A nanobody against bacterial ribosomal protein bL17

The starting design is a 123-residue nanobody that has no well-defined position on its target, the bacterial large ribosomal subunit protein bL17. All structures here are computer models, and the effects on binding are predicted from them, not measured.

Target: MRHHVKGRNFGRTKDQRTALLRSLARSLVIHERISTTEAKAKELRPIIEKLVTRARTDTVANRRLVSARLGGDDAATVKLFNTIAPRFAERAGGYTRIVKRSKIALDGRKLAYIAFVN

Starting nanobody: EVQLLESGGGEVQPGGSLRLSCAASGFTLSGYRMSWYRQAPGKQREWVSTITILGEIAYAESVKGRFTISRDNAKNTLYLQMSSLRAEDTAVYYCAKSRGSPFESGVGGRLYWGQGTLVTVKP

Predicted structure:
Amino acid sequence: MRHHVKGRNFGRTKDQRTALLRSLARSLVIHERISTTEAKAKELRPIIEKLVTRARTDTVANRRLVSARLGGDDAATVKLFNTIAPRFAERAGGYTRIVKRSKIALDGRKLAYIAFVN
Amino acid sequence: EVQLLESGGGEVQPGGSLRLSCAASGFTLSGYRMSWYRQAPGKQREWVSTITILGEIAYAESVKGRFTISRDNAKNTLYLQMSSLRAEDTAVYYCAKSRGSPFESGVGGRLYWGQGTLVTVKP
């Protein structure tokens, strides 16, 4: 069924937003701390925490799923499975924290860090 | 039934070396992500190293260049070769099997690990 072809249910803003969140997810995995708007950090949190939960179970199927969710990024997928997920082996969620920054963007939007907890 | 038996711990001087072993039974070790963890007295358990189902290896930054994880599939045994040991490496070391099957515990589920082996690096 090709509903999105005939309708404008996604538009460019949705596609741009999905690509941005995917890019932020990759950056967070690689750098383990990133800065973005507070709103985007809050949107990113459930996405990244589901990926970490998936990566706690290391199977070929889960690697493929996570890789697809990260846009086929092998380096981010490998780091998530090999380094990040093992740190949280005994934790049931809460893998990230959001810390508000004192700086505000020039357009007035609030900035924040999102990072993996220790 | 899954069992993991760690051995090889002991006392060493700073700069010394030890090789830890983890004999696995009840499963084929190479089919799972295997890891080493450690816990110093009064501290939280910390991840040390992992070897994945694909044979990829990762280390915590604090041990890179000093520790080497490996496995011997014929003996169903995981190893941790430790060198250039420091006082900060003093801990009980645990070998752990990841969840790699839909039959294992879900969210918040446990790893399988043994009772650990004590490594003491004298100050």
């Amino acid at each position: 069924m090709r509903h999105h072809v005939k309708g404008r249910n996604f538009g460019r803003t949705k596609d741009q937003r999905t690509a941005l969140l995917r890019s932020l997810a990759r950056s967070l995995v690689i750098h383990e701390r990133i800065s973005t708007t507070e709103a985007k950090a809050k949107e990113l949190r459930p996405i990244i925490e589901k990926l970490v939960t998936r990566a706690r179970t290391d199977t070929v199927a889960n690697r493929r799923l996570v890789s697809a969710r990260l846009g086929g990024d092998d380096a981010a997928t490998v780091k998530l499975f090999n380094t990040i997920a093992p740190r949280f082996a005994e934790r049931a969620g809460g893998y990230t924290r959001i810390v508000k920054r004192s700086k505000i963007a020039l357009d007035g939007r609030k900035l924040a860090y999102i990072a993996f907890v220790n | 039934e899954v069992q993991l038996l760690e051995s090889g711990g002991g006392e060493v001087q700073p700069g010394g070396s030890l090789r830890l072993s983890c004999a696995a039974s009840g499963f084929t070790l190479s089919g799972y992500r295997m890891s080493w963890y450690r816990q110093a007295p009064g501290k939280q358990r910390e991840w040390v190293s992992t070897i994945t189902i694909l044979g990829e290896i990762a280390y915590a930054e604090s041990v890179k260049g000093r520790f080497t994880i490996s496995r011997d599939n014929a003996k169903n045994t995981l190893y941790l070769q430790m060198s250039s040991l420091r006082a900060e490496d003093t801990a009980v070391y645990y070998c752990a099997k990841s969840r790699g099957s839909p039959f294992e515990s879900g969210v918040g589920g446990r790893l399988y690990w043994g009772q650990g082996t004590l490594v003491t690096v004298k100050p």

Residues are numbered sequentially along each chain, not by an antibody scheme. Every substitution is in the nanobody, and each variant is built on and compared with the baseline, the best design so far.

E104S, in CDR3, is predicted to bind much more tightly. The nanobody now takes a definite position, with the backbone of its S104 hydrogen-bonded to target T59. Since that bond needs no serine side chain, the benefit may come from removing a long, charged glutamate. This variant becomes the baseline.

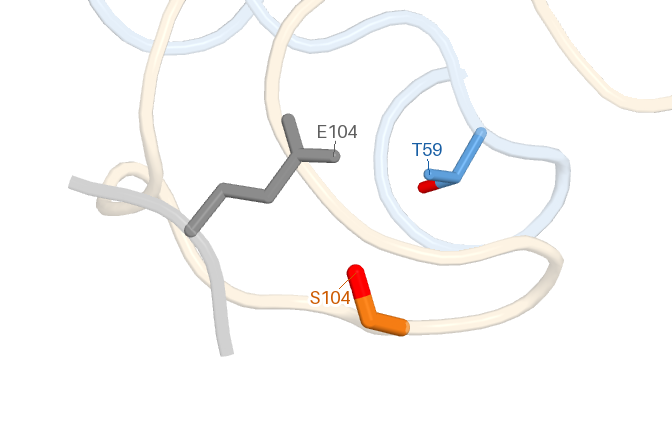
E104S beside target T59, with the old binder laid onto the new pose, the old side chain gray, the new one orange and the target blue. These views use one predicted model apiece and draw its polar contacts as dashes; the text counts only contacts that most of the models share.

With I53L in CDR2 and L111Y in CDR3, predicted binding is weaker. Leucine rests against target D58, giving up isoleucine's contacts with T59 and V60. Tyrosine stays against target A89 and adds a hydrogen bond to the R56 backbone, but nanobody S98 and R99 lose bonds to the target's backbone. Either substitution could be responsible, and neither is kept.

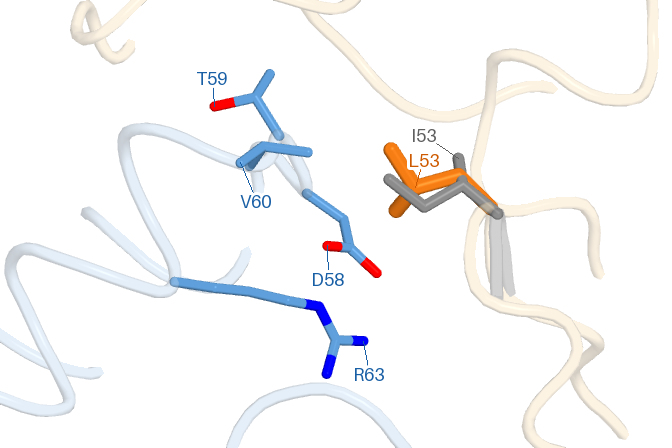
I53L with target D58, T59, V60 and R63.

I53F alone increases predicted affinity. Phenylalanine retains the contacts with target T59 and V60 and also reaches D58 and R63, while nanobody R33 gains a salt bridge to target D58. The broad ring probably covers this patch better, outweighing the hydrogen bonds lost by nanobody S98. I53F is carried forward.

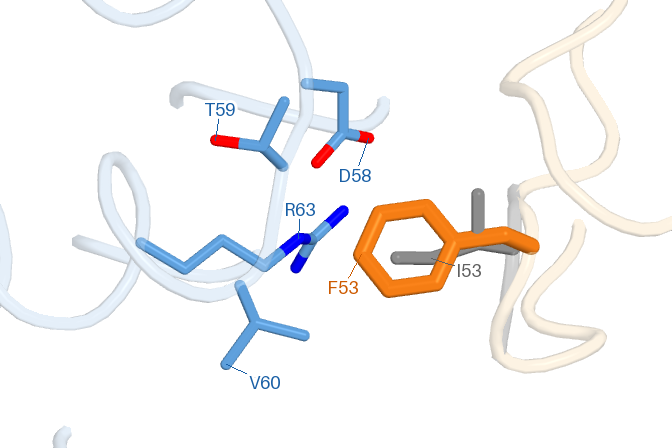
I53F with target D58, T59, V60 and R63.

L111R gives a predicted loss. Leucine lies against target A89 and E90, whereas arginine touches only A89, and nanobody R99 loses its bond to that residue's backbone. No salt bridge forms with target E90: a nearby opposite charge does not guarantee a pair. Leucine stays.

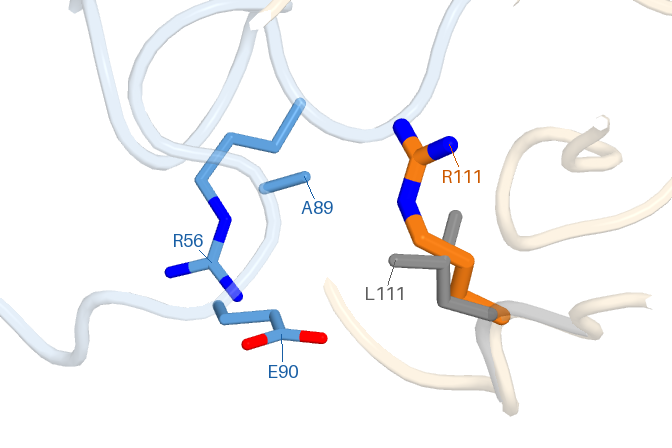
L111R with target R56, A89 and E90.

E56D, in CDR2, leaves predicted binding about the same. Glutamate makes a salt bridge to target R63 and a hydrogen bond to N82, while the shorter aspartate only grazes N82. These bonds may contribute little overall, as is common when polar groups can interact with water instead. The baseline keeps glutamate.

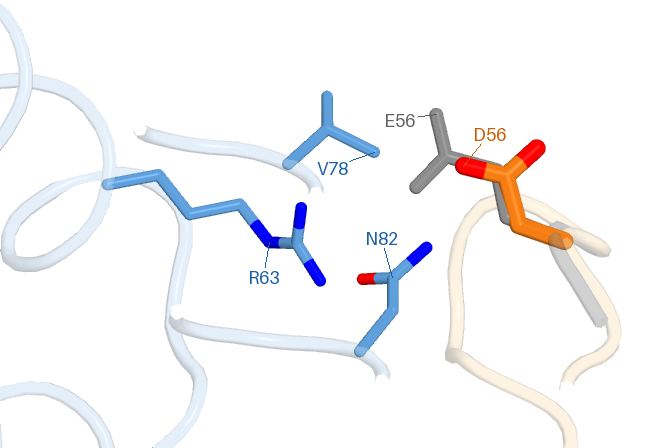
E56D with target R63, V78 and N82.

The CDR3 variant S98W is predicted to bind worse. Serine hardly reaches target R56, whereas tryptophan presses against R56, P86 and A89. However, the nanobody shifts, and its R33 loses hydrogen bonds to the target backbone at A55 and R56. The added bulk seems to displace more useful interactions, and it is not adopted.

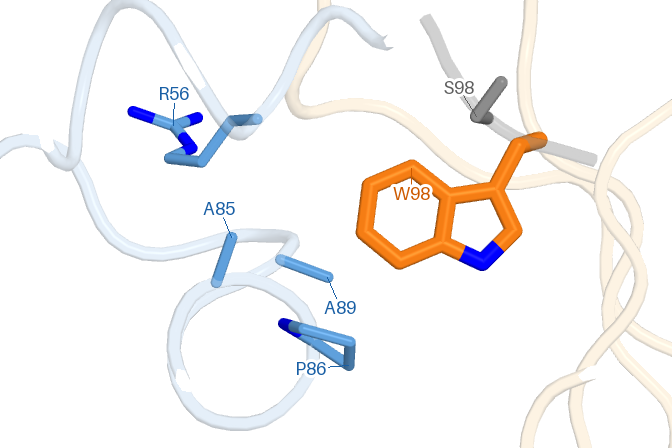
S98W with target R56, A85, P86 and A89.

With R33Q, in CDR1, predicted affinity decreases. Arginine bonds to the target backbone at A55, R56 and F81 and forms a salt bridge with D58. Glutamine keeps the bond to target F81 and hydrogen-bonds to D58, but loses A55 and R56. It probably lacks the reach and the hydrogen-bond donors to span the site, so arginine remains.

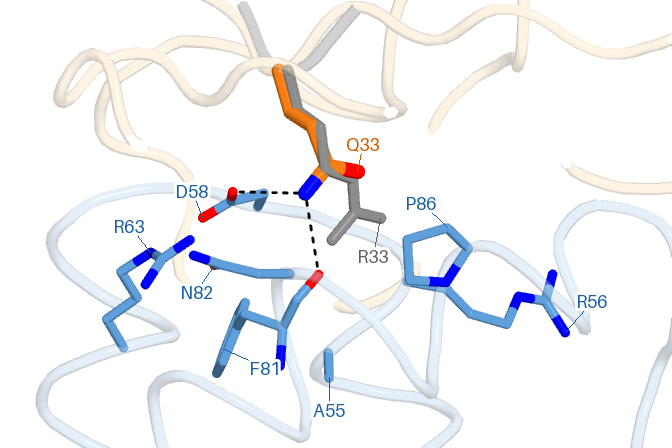
R33Q with target residues including A55, R56, D58, F81 and P86.

F53S is predicted to bind more weakly. The ring covers target D58, T59, V60 and R63, but serine makes no lasting contact, and neighboring nanobody L54 also lets go of target R63. This suggests that the position needs a large packing surface. Phenylalanine is retained.

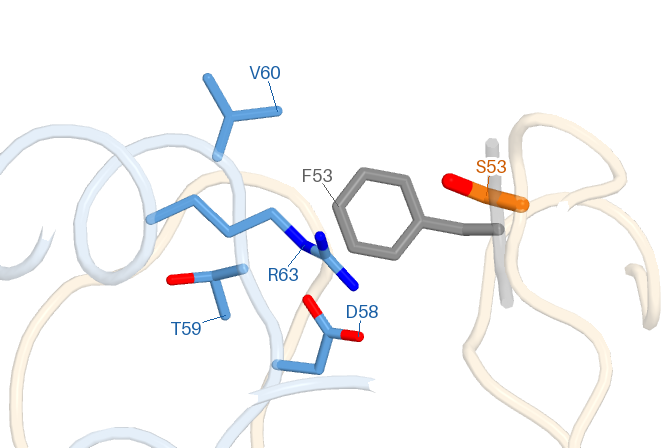
F53S with target D58, T59, V60 and R63.

Combining A58G in CDR2 with S98D in CDR3 brings a predicted gain. Alanine sits against target N82, while glycine only brushes N82 and T83. Nanobody T50 now meets target N82 and P86, and nanobody T52 meets target N82, although the salt bridge from nanobody R33 is among the contacts lost. Removing a methyl group may let CDR2 settle closer. Aspartate, like serine, scarcely contacts target R56, though its charge may suit that neighbor. Their effects cannot be separated, and both enter the baseline.

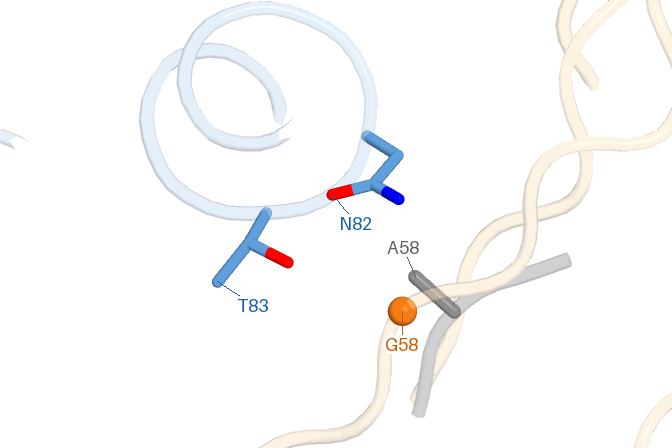
A58G with target N82 and T83.

For G58L, predicted binding is far weaker. Glycine lies just within reach of target N82 and T83, but with leucine the nanobody can no longer be placed reliably. There are no new contacts to interpret, though a lack of room beside this target helix is plausible. Glycine stays.

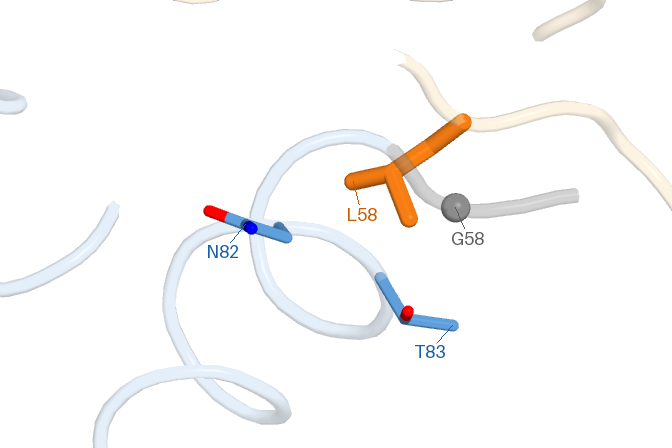
G58L with target N82 and T83.

V107L, in CDR3, has little effect on predicted affinity. Valine leans on target R54, while leucine finds no consistent partner, so that contact appears dispensable. The baseline is unchanged.

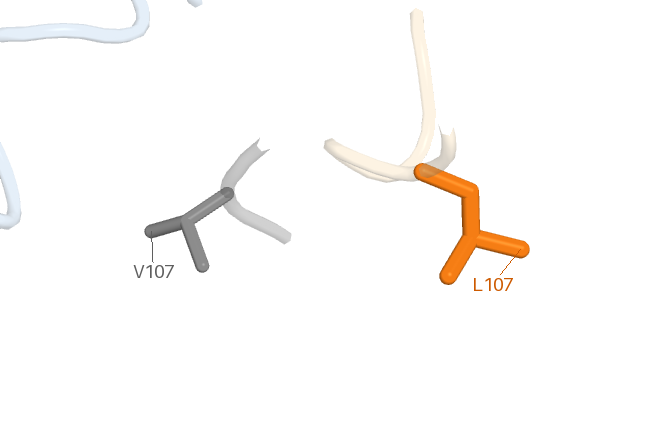
V107L, with the old binder laid onto the new pose and no target residue near enough to draw.

Together, S101H and G106T in CDR3 are predicted to bind about as well as the baseline. Histidine, like serine, only skims target T59, and threonine loses glycine's backbone bond to target N62. Nanobody F103 gains a contact with target V60, which may compensate. Neither substitution is carried forward.

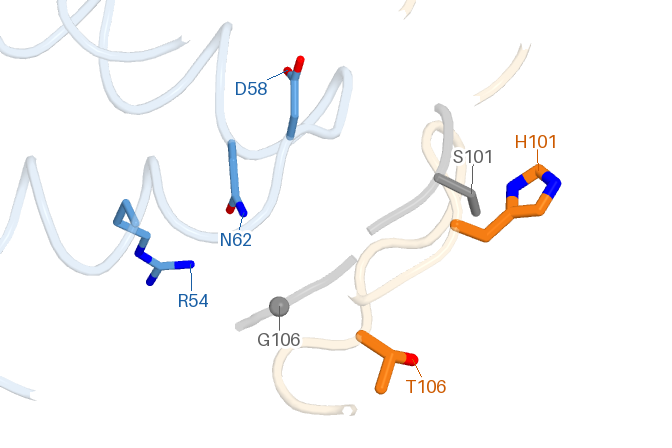
S101H and G106T with target R54, D58 and N62.

Pairing G58H in CDR2 with G108E in CDR3 causes a large predicted loss. Histidine lies against target N82 and T83, while nanobody T50 loses its hold on target N82 and P86. Glutamate makes no stable contact where glycine's backbone bonded to target T57. Crowding by histidine would agree with the G58L result, but either change could do the damage. Both glycines remain.

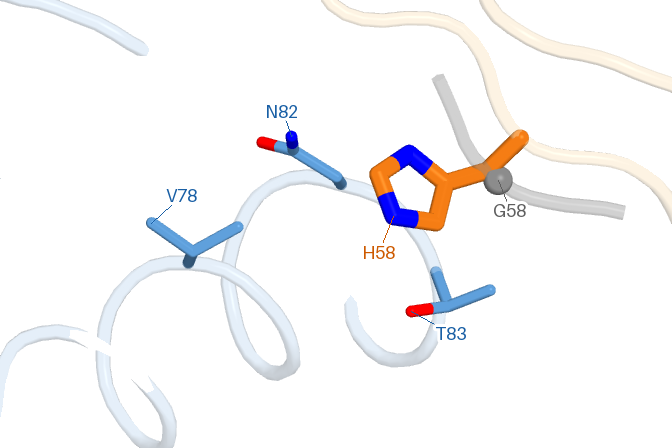
G58H with target V78, N82 and T83.

Predicted binding holds roughly steady with V107P. Proline, like leucine before it, gives up the contact with target R54, again suggesting that little depends on this side chain. The baseline keeps valine.

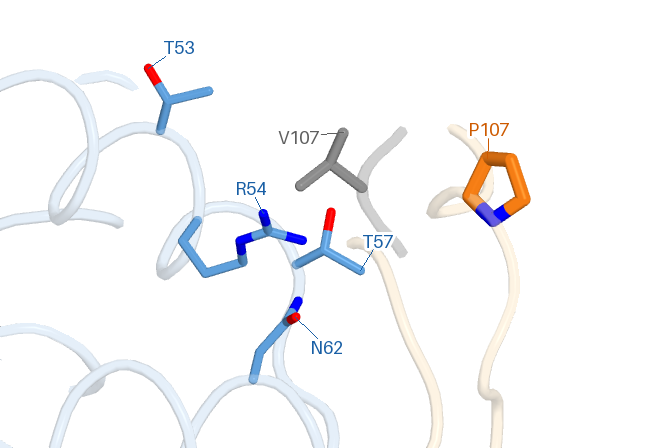
V107P with target T53, R54, T57 and N62.

F53Y makes no appreciable difference to predicted affinity. Tyrosine still covers target D58 and T59, and exchanges packing against V60 for a hydrogen bond to its backbone. The shared aromatic ring seems to be what matters, and phenylalanine stays.

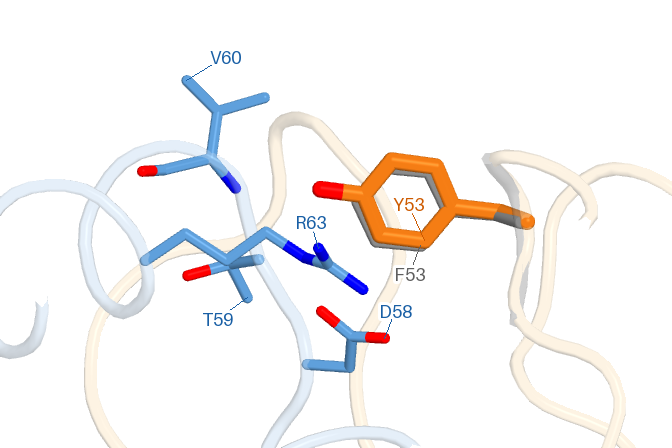
F53Y with target D58, T59, V60 and R63.

S104A is predicted to bind about equally well. In this baseline, both serine and alanine make only glancing contact with target T59 and A61. The hydroxyl appears unnecessary, supporting the idea that E104S helps by removing glutamate. Serine is retained.

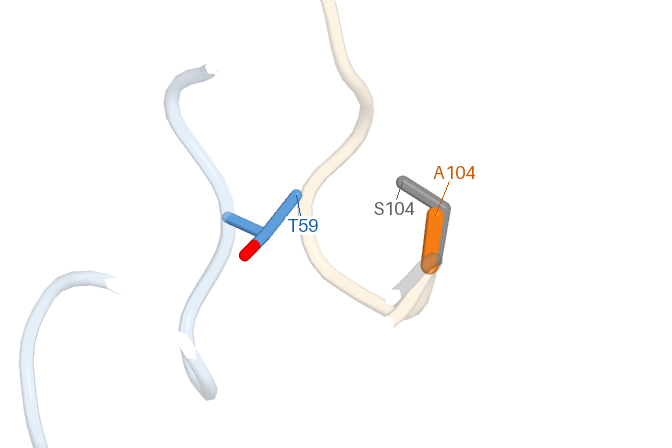
S104A with target T59.

With R33N, predicted affinity decreases sharply. Arginine ties together the target backbone at A55, R56 and F81, whereas the asparagine variant has no dependable binding position. Asparagine is shorter even than glutamine and probably cannot bridge these points. It is not kept.

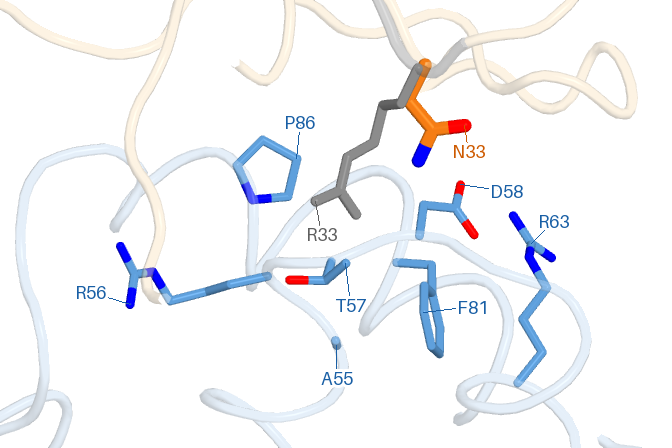
R33N laid onto the earlier design's pose, with target residues including A55, R56, D58 and F81.

The best design overall carries I53F, A58G, S98D and E104S. It has a well-defined modelled interface and is predicted to bind much more tightly than the start.

Final nanobody: EVQLLESGGGEVQPGGSLRLSCAASGFTLSGYRMSWYRQAPGKQREWVSTITFLGEIGYAESVKGRFTISRDNAKNTLYLQMSSLRAEDTAVYYCAKDRGSPFSSGVGGRLYWGQGTLVTVKP

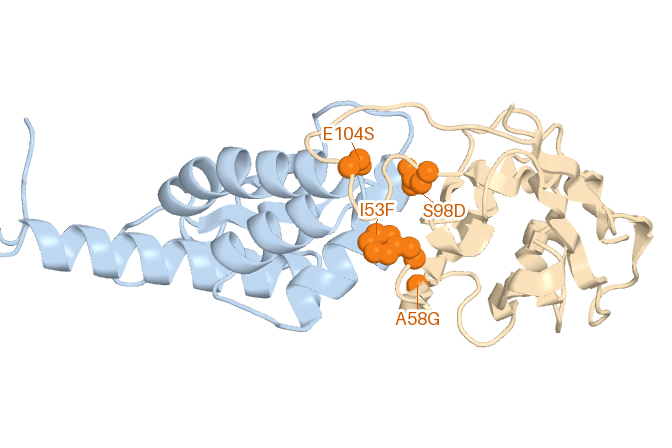
The final complex, with the target pale blue, the nanobody pale orange and the side chains that differ from the start as orange spheres.

The predictions favor a binder that covers the target's T57–T59 loop, its flanking helices and the stretch from V78 to E90. The clearest preferences in the nanobody are arginine at 33, to bond with the target backbone, and an aromatic ring at 53, to cover target D58 through V60. Small residues are favored at nanobody 104, and glycine at 58 does well in combination with aspartate at 98. In the model, framework Y37 and W47 also gather around target P86, and CDR3 R99 and P102 pair backbone to backbone with target D58 and V60, though no variant tests these nanobody residues.

Nanobody positions 56 and 107 tolerate the substitutions tried. The predictions argue against shorter amides at 33, serine at 53, bulk at 58 or 98, glutamate at 104 and arginine at 111. They favor added contact where it leaves the backbone-binding grip of nanobody R33 and the close fit of CDR2 intact.